Substitutions in a minibinder against a Rhodobacterales monooxygenase

The target was an antibiotic biosynthesis monooxygenase from Rhodobacterales.

Target sequence: MIELTGELICYGPEADTVRQYLPDHVALTRAESGCILFDVQPVGGGIWTVHEQFEDRATFEAHQARTQASPWGQATAGILRRYDVREVEPPPEEQPMPEHVHEPPPDPAM

Starting binder: ESSEERLKRYYRMFRRNFRFALRYNKGMSFESLKEYYLNSFREEVEALGVKDAKEVINYFEYYLERLR

Folding the sequences together gives this model.
């Protein structure tokens, strides 16, 4: 599994560019084969945290190629990125979505 | 990938997104994090057009509350 963590650090009007192009980029990335996790969160001061996980190197590189050619990639190419990429072991398998989503969940604590 | 398979994959993905956000949170309120990830999940699930979208969204919200 390939994991990317880091920050996108915007100056001046770059934050407006990110706000404009990010929604489609996130949706397209999450639809990509092999995308396990993709999250980009604003934390203030023109900074976004970036968390990505992909099944393998091939799906990660396919994502990078699509991203570089995309409107997002072209519009944000000059924005500072402080990324760390590493190969990691997959986390333990999580509990699946319930088979019977029609069962009401317990009410939240009042 | 069928819409049903994508729903299951997105449910797992968004649970991971939220748990990572909680672990590395730097001063955002639980309410702000919950609202952000719930709205993001709702938008993606509604775009799939699946029959049980509202029920899955409600179940996801309940899951997030349990992590408070």
């Amino acid at each position: 599994m390939i994991e990317l963590t880091g920050e996108l650090i915007c100056y001046g009007p770059e934050a407006d560019t990110v706000r404009q192009y990010l929604p489609d980029h996130v949706a397209l990335t999450r639809a990509e084969s092999g995308c396990i996790l993709f999250d980009v969160q604003p934390v203030g001061g023109g900074i976004w945290t970036v968390h990505e996980q992909f099944e393998d190197r091939a799906t990660f590189e396919a994502h990078q190629a699509r991203t570089q050619a995309s409107p997002w990639g072209q519009a944000t190419a000059g924005i500072l990125r402080r990324y760390d990429v590493r190969e990691v072991e997959p986390p333990p398998e999580e509990q699946p979505m319930p088979e019977h989503v029609h069962e009401p969940p317990p009410d939240p604590a009042m | 990938e069928s819409s049903e398979e994508r729903l299951k994959r997105y449910y797992r993905m968004f649970r991971r997104n939220f748990r990572f956000a909680l672990r590395y949170n730097k001063g955002m309120s639980f309410e702000s994090l919950k609202e952000y990830y719930l709205n993001s999940f709702r938008e993606e699930v509604e775009a799939l057009g699946v029959k049980d979208a509202k029920e899955v969204i409600n179940y996801f919200e309940y899951y997030l509350e349990r992590l408070r």

All structures and effects described here came from computational prediction, and none was measured.

1. The first candidate carried Tyr24Phe, in helix 1 of the binder, where the tyrosine had no steady contact with the target. It ranked about level with the starting design, which remained the incumbent. The phenylalanine made no lasting contact either, so the hydroxyl group it lacked had probably contributed little to the interface.

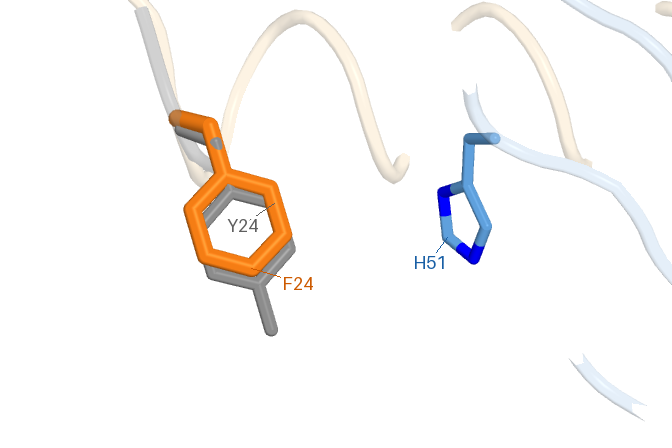
Tyr24Phe is shown with target His51, with the old side chain in gray, the new one in orange and the target in blue. Dashes in these pictures mark polar contacts in a single prediction; some don't hold up in repeat predictions, and the text doesn't count them.

2. Phe14Asp replaced a helix 1 ring that lay against Arg30, in a helix of the target. The result was a predicted loss, and the substitution was dropped. The candidate could not be placed on the target with confidence. Aspartate might seem a natural partner for arginine, but it is short and costly to strip of water, and it probably could not replace the broad surface of the ring.

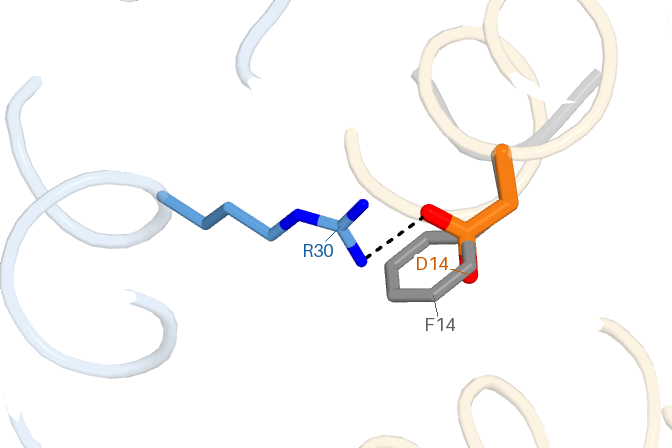
Phe14Asp is shown with target Arg30.

3. Glu4Asp shortened an acidic side chain near the start of helix 1 that had no regular partner on the target. The ranking hardly moved, and the incumbent stayed. The aspartate also found no partner. Elsewhere, binder Arg9 lost its hydrogen bond to the backbone of target Cys35, at no evident cost.

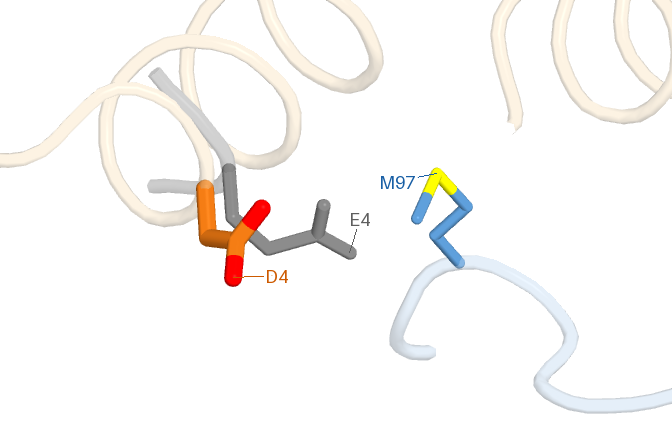
Glu4Asp is shown with target Met97.

4. Ser40Glu altered a helix 2 residue that only grazed target Arg30. This candidate ranked better and became the incumbent. The glutamate formed a salt bridge with Arg30, although it also came close to the like charge of target Asp39. Its extra length and negative charge likely turned a marginal contact into an attraction that outweighed this repulsion.

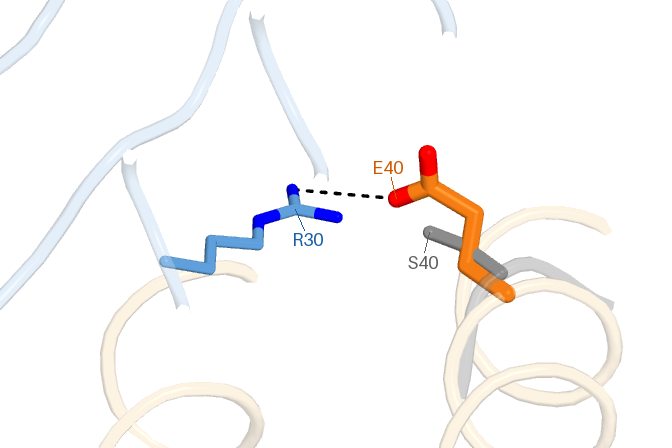
Ser40Glu is shown with target Arg30.

5. Lys54Glu reversed the charge of a helix 3 residue that made no consistent contact with the target. There was no clear predicted change, and it was not kept. The glutamate likewise stayed clear of the target, which suggested that charge mattered little this far from the interface.

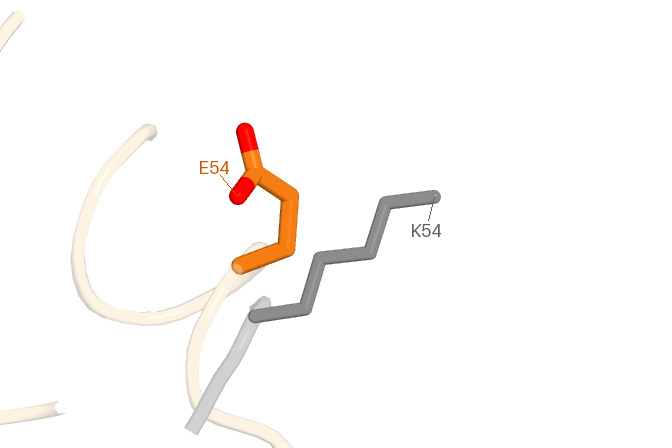
Lys54Glu is shown, with no target residue near enough to be drawn.

6. Tyr59Glu removed a helix 3 ring that rested on Pro98, Val101 and Pro105 in the target's C-terminal tail. The candidate came out about even with the incumbent, which was retained. The glutamate lay against target Pro98, Val101 and His102 and hydrogen-bonded to the His102 backbone, while binder Glu44 gained a salt bridge with target Arg30. These contacts may have offset the missing ring, or the tail may simply have been undemanding.

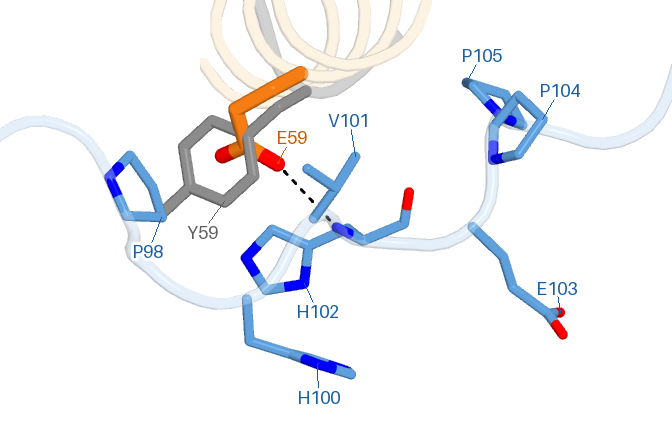
Tyr59Glu is shown with the target's tail, including Pro98, Val101, His102 and Pro105.

7. Met13Gln changed a helix 1 side chain nestled against target Arg30, Cys35 and Ile36. A large predicted loss followed, and the candidate was discarded. No reliable bound arrangement emerged. Glutamine is close to methionine in length, but its polar amide was probably a poor match for a largely nonpolar patch, where it would give up hydrogen bonds to water.

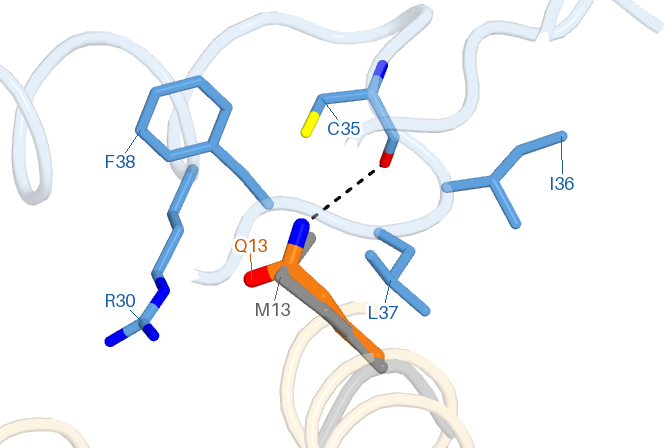
Met13Gln is shown with target Arg30, Cys35, Ile36, Leu37 and Phe38.

8. Arg9Met replaced the helix 1 arginine that hydrogen-bonded to the backbone of target Arg30, Ala31, Glu32 and Cys35. It ranked far worse than the incumbent and was rejected. The prediction left the binder's position uncertain. Arginine can donate hydrogen bonds to several carbonyl oxygens at once, such as those exposed where this target helix gives way to a loop. The methionine side chain cannot, which likely removed an anchor.

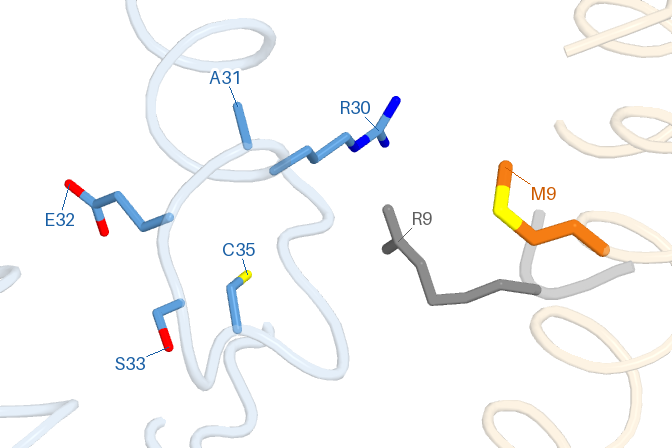
Arg9Met is shown with target Arg30, Ala31, Glu32, Ser33 and Cys35.

9. Tyr62Phe took the hydroxyl off a helix 3 residue that leaned on target Pro105. The predicted effect was negligible, so the incumbent stood. Phenylalanine kept the contact with Pro105, and the hydroxyl appeared to be dispensable.

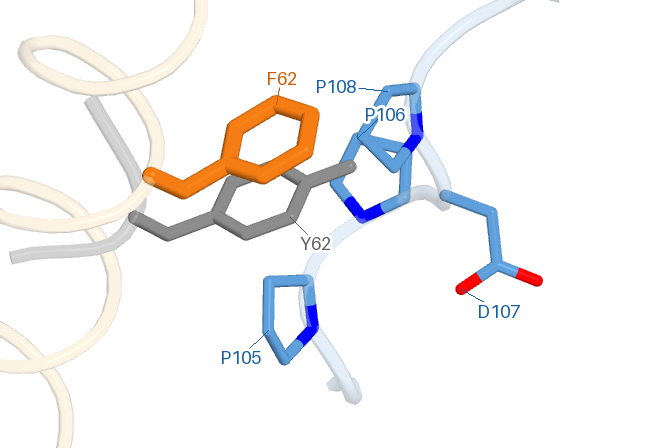
Tyr62Phe is shown with target Pro105, Pro106, Asp107 and Pro108.

10. Phe14Leu put an aliphatic side chain in place of the helix 1 ring that lay against target Arg30. This brought a large predicted loss and was not carried forward. As with aspartate, there was no trustworthy placement on the target. Nonpolar character alone was evidently insufficient. Both results were consistent with a need for the size or flat aromatic face of phenylalanine, which can pair favorably with arginine.

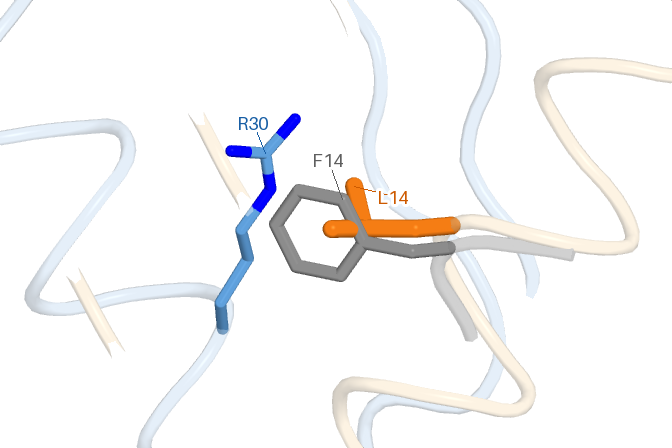
Phe14Leu is shown with target Arg30, with the variant overlaid on the earlier design's pose.

11. Glu55Asp shortened a helix 3 residue that touched target Val101. The candidate ranked neither better nor worse, and it was set aside. The aspartate touched both Val101 and His102 of the target. Binder Arg6 also gained contact with target Ala31, and binder Arg16 gained a hydrogen bond to target Gln53. A longer set of contacts therefore did not guarantee a better ranking.

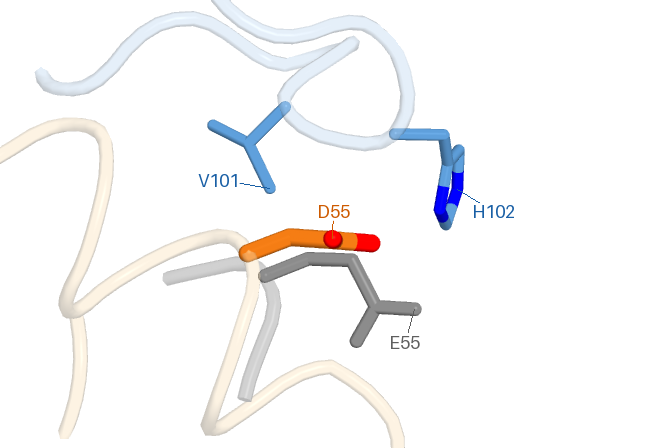
Glu55Asp is shown with target Val101 and His102.

12. Tyr62Lys exchanged the helix 3 ring resting on target Pro105 for a flexible, positively charged side chain. The ranking was essentially unchanged, as was the incumbent. The lysine only brushed Pro105, which suggested that the ring's contact with this proline was worth little.

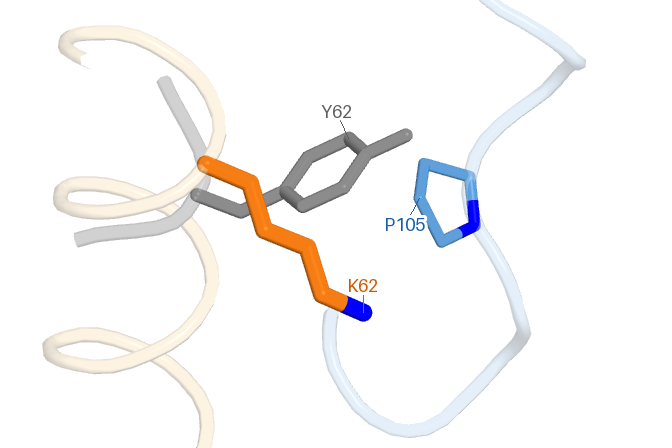
Tyr62Lys is shown with target Pro105.

13. Asn17Met changed a helix 1 residue that sat against Asp39, in a strand of the target. This produced a large predicted gain, and the candidate, which also carried Glu40, became the incumbent. The methionine reached target Arg30 and Leu37 as well as Asp39. A longer, nonpolar side chain probably filled this space better than the small amide had. Binder Arg6 and Tyr10 also gained contact with target Ala31, as did binder Arg15 with target Gln95, and binder Glu40 no longer crowded target Asp39. In exchange, binder Arg16 lost contact with target Ile36, and binder Tyr37 lost a hydrogen bond to target Gln41.

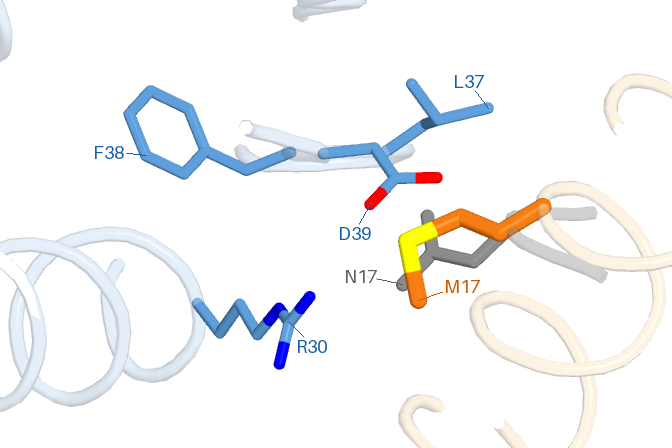
Asn17Met is shown with target Arg30, Leu37, Phe38 and Asp39.

14. Tyr62Glu placed an acid in helix 3, where the tyrosine now just skimmed target Pro108. No appreciable gain or loss was predicted, and the incumbent held. The glutamate lay against target Pro105. Among other shifts, binder Arg19 took over from binder Arg16 in a salt bridge with target Glu94, and binder Lys8 lost contact with target Met97. With aromatic, basic and acidic residues all tolerated, position 62 seemed to contribute little.

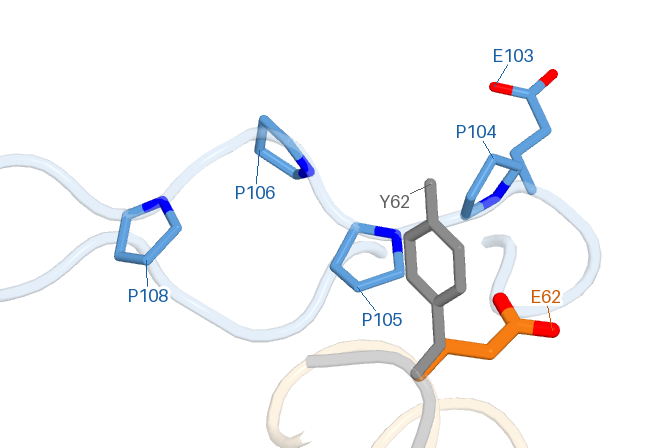
Tyr62Glu is shown with target Glu103, Pro104, Pro105, Pro106 and Pro108.

15. Met13Ile introduced a branched side chain at the helix 1 position that fitted against target Arg30, Cys35 and Ile36. The candidate ranked far worse and was abandoned. Its binding mode could not be predicted with confidence. Isoleucine is nonpolar, but it is shorter than methionine and bulky near the backbone. Taken with the glutamine result, this suggested that the site needed both nonpolar character and a slender, flexible shape.

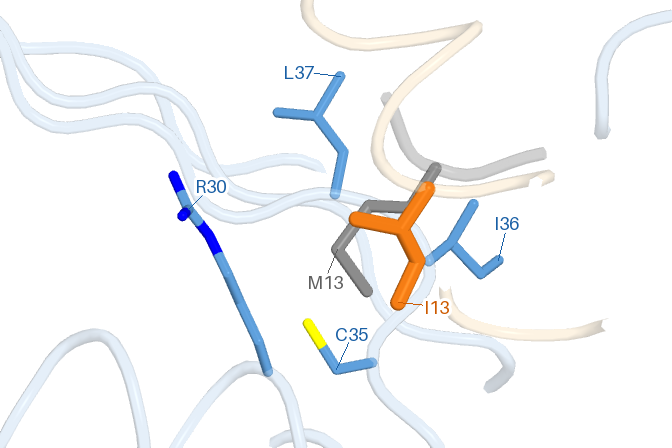
Met13Ile is shown with target Arg30, Cys35, Ile36 and Leu37.

16. Arg15Val replaced a helix 1 arginine that lay along target Gln95 and hydrogen-bonded to its backbone. It ranked much like the incumbent and was not adopted. The valine made only a glancing contact with target Glu94, while binder Arg16 gained contacts with target Ile36 and Glu94. That neighbor may have compensated, or a hydrogen bond to the tail may have mattered less than those made by binder Arg9.

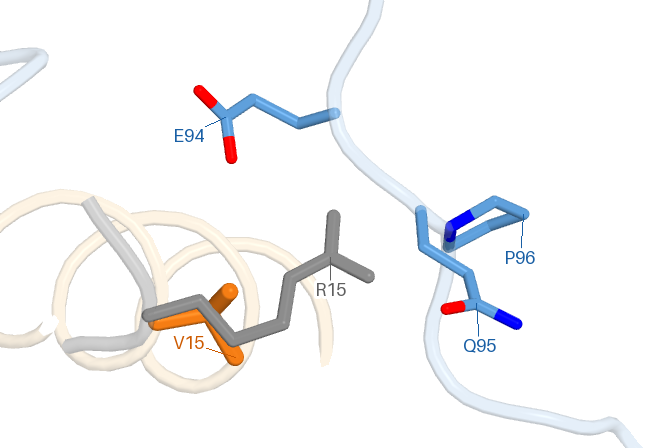
Arg15Val is shown with target Glu94, Gln95 and Pro96.

17. Tyr36Thr shrank a helix 2 residue that rested on target Gln41 and hydrogen-bonded to it. The outcome was a predicted gain, making this candidate the incumbent. The threonine scarcely reached Gln41, so its own contacts did not explain the result. Binder Met13 gained contact with target Leu37, and binder Met17 gained target Phe38 while losing Arg30. Binder Tyr10 and Glu55 lost touch with target Ala31 and His102, respectively, and binder Glu40 again approached target Asp39. Removing the bulky ring may have let the methionines settle closer to the target's strand.

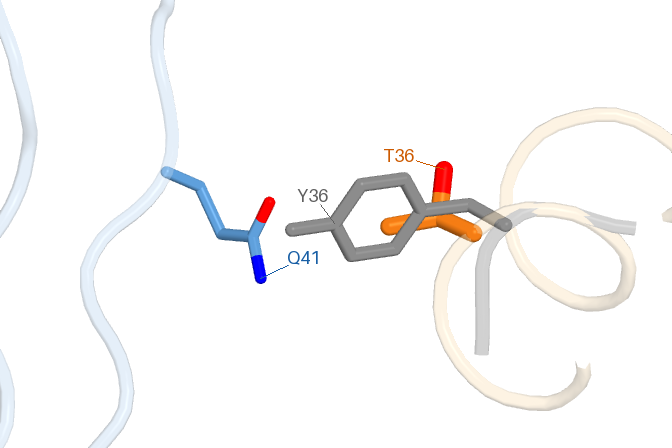
Tyr36Thr is shown with target Gln41.

The best design overall was Asn17Met+Tyr36Thr+Ser40Glu. It ranked far better than the starting binder, and its interface was predicted with confidence.

Final binder: ESSEERLKRYYRMFRRMFRFALRYNKGMSFESLKETYLNEFREEVEALGVKDAKEVINYFEYYLERLR

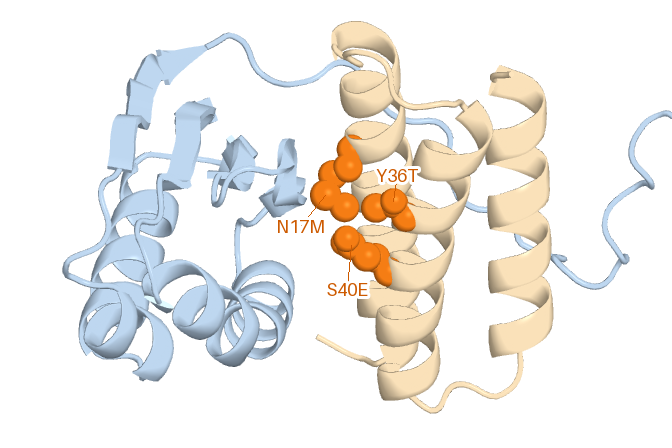
The final complex is shown with the target in pale blue, the binder in pale orange and the side chains that differ from the start as orange spheres.

The predictions favored a binder whose helix 1 gripped target Arg30 and the stretch from Cys35 to Asp39. On the binder, they favored arginine at position 9 for hydrogen bonds to the target's backbone, a flexible, nonpolar methionine at 13, and an aromatic ring at 14 against Arg30. Methionine at 17, covering target Leu37, Phe38 and Asp39, gave the largest predicted gain. In helix 2, glutamate at 40 supplied a salt bridge to target Arg30, and the smaller threonine was preferred to tyrosine at 36, for uncertain reasons.

The changes to avoid, by these predictions, were loss of the hydrogen bond donors at binder position 9, a polar or branched residue at 13, and a smaller, nonaromatic residue at 14, even a nonpolar one. The substitutions tried at binder positions 15, 55, 59 and 62, which faced the target's tail, made little difference, as did those at 4, 24 and 54, which lacked steady contacts. Predicted binding depended most on shape and chemistry around target Arg30 and the adjoining strand.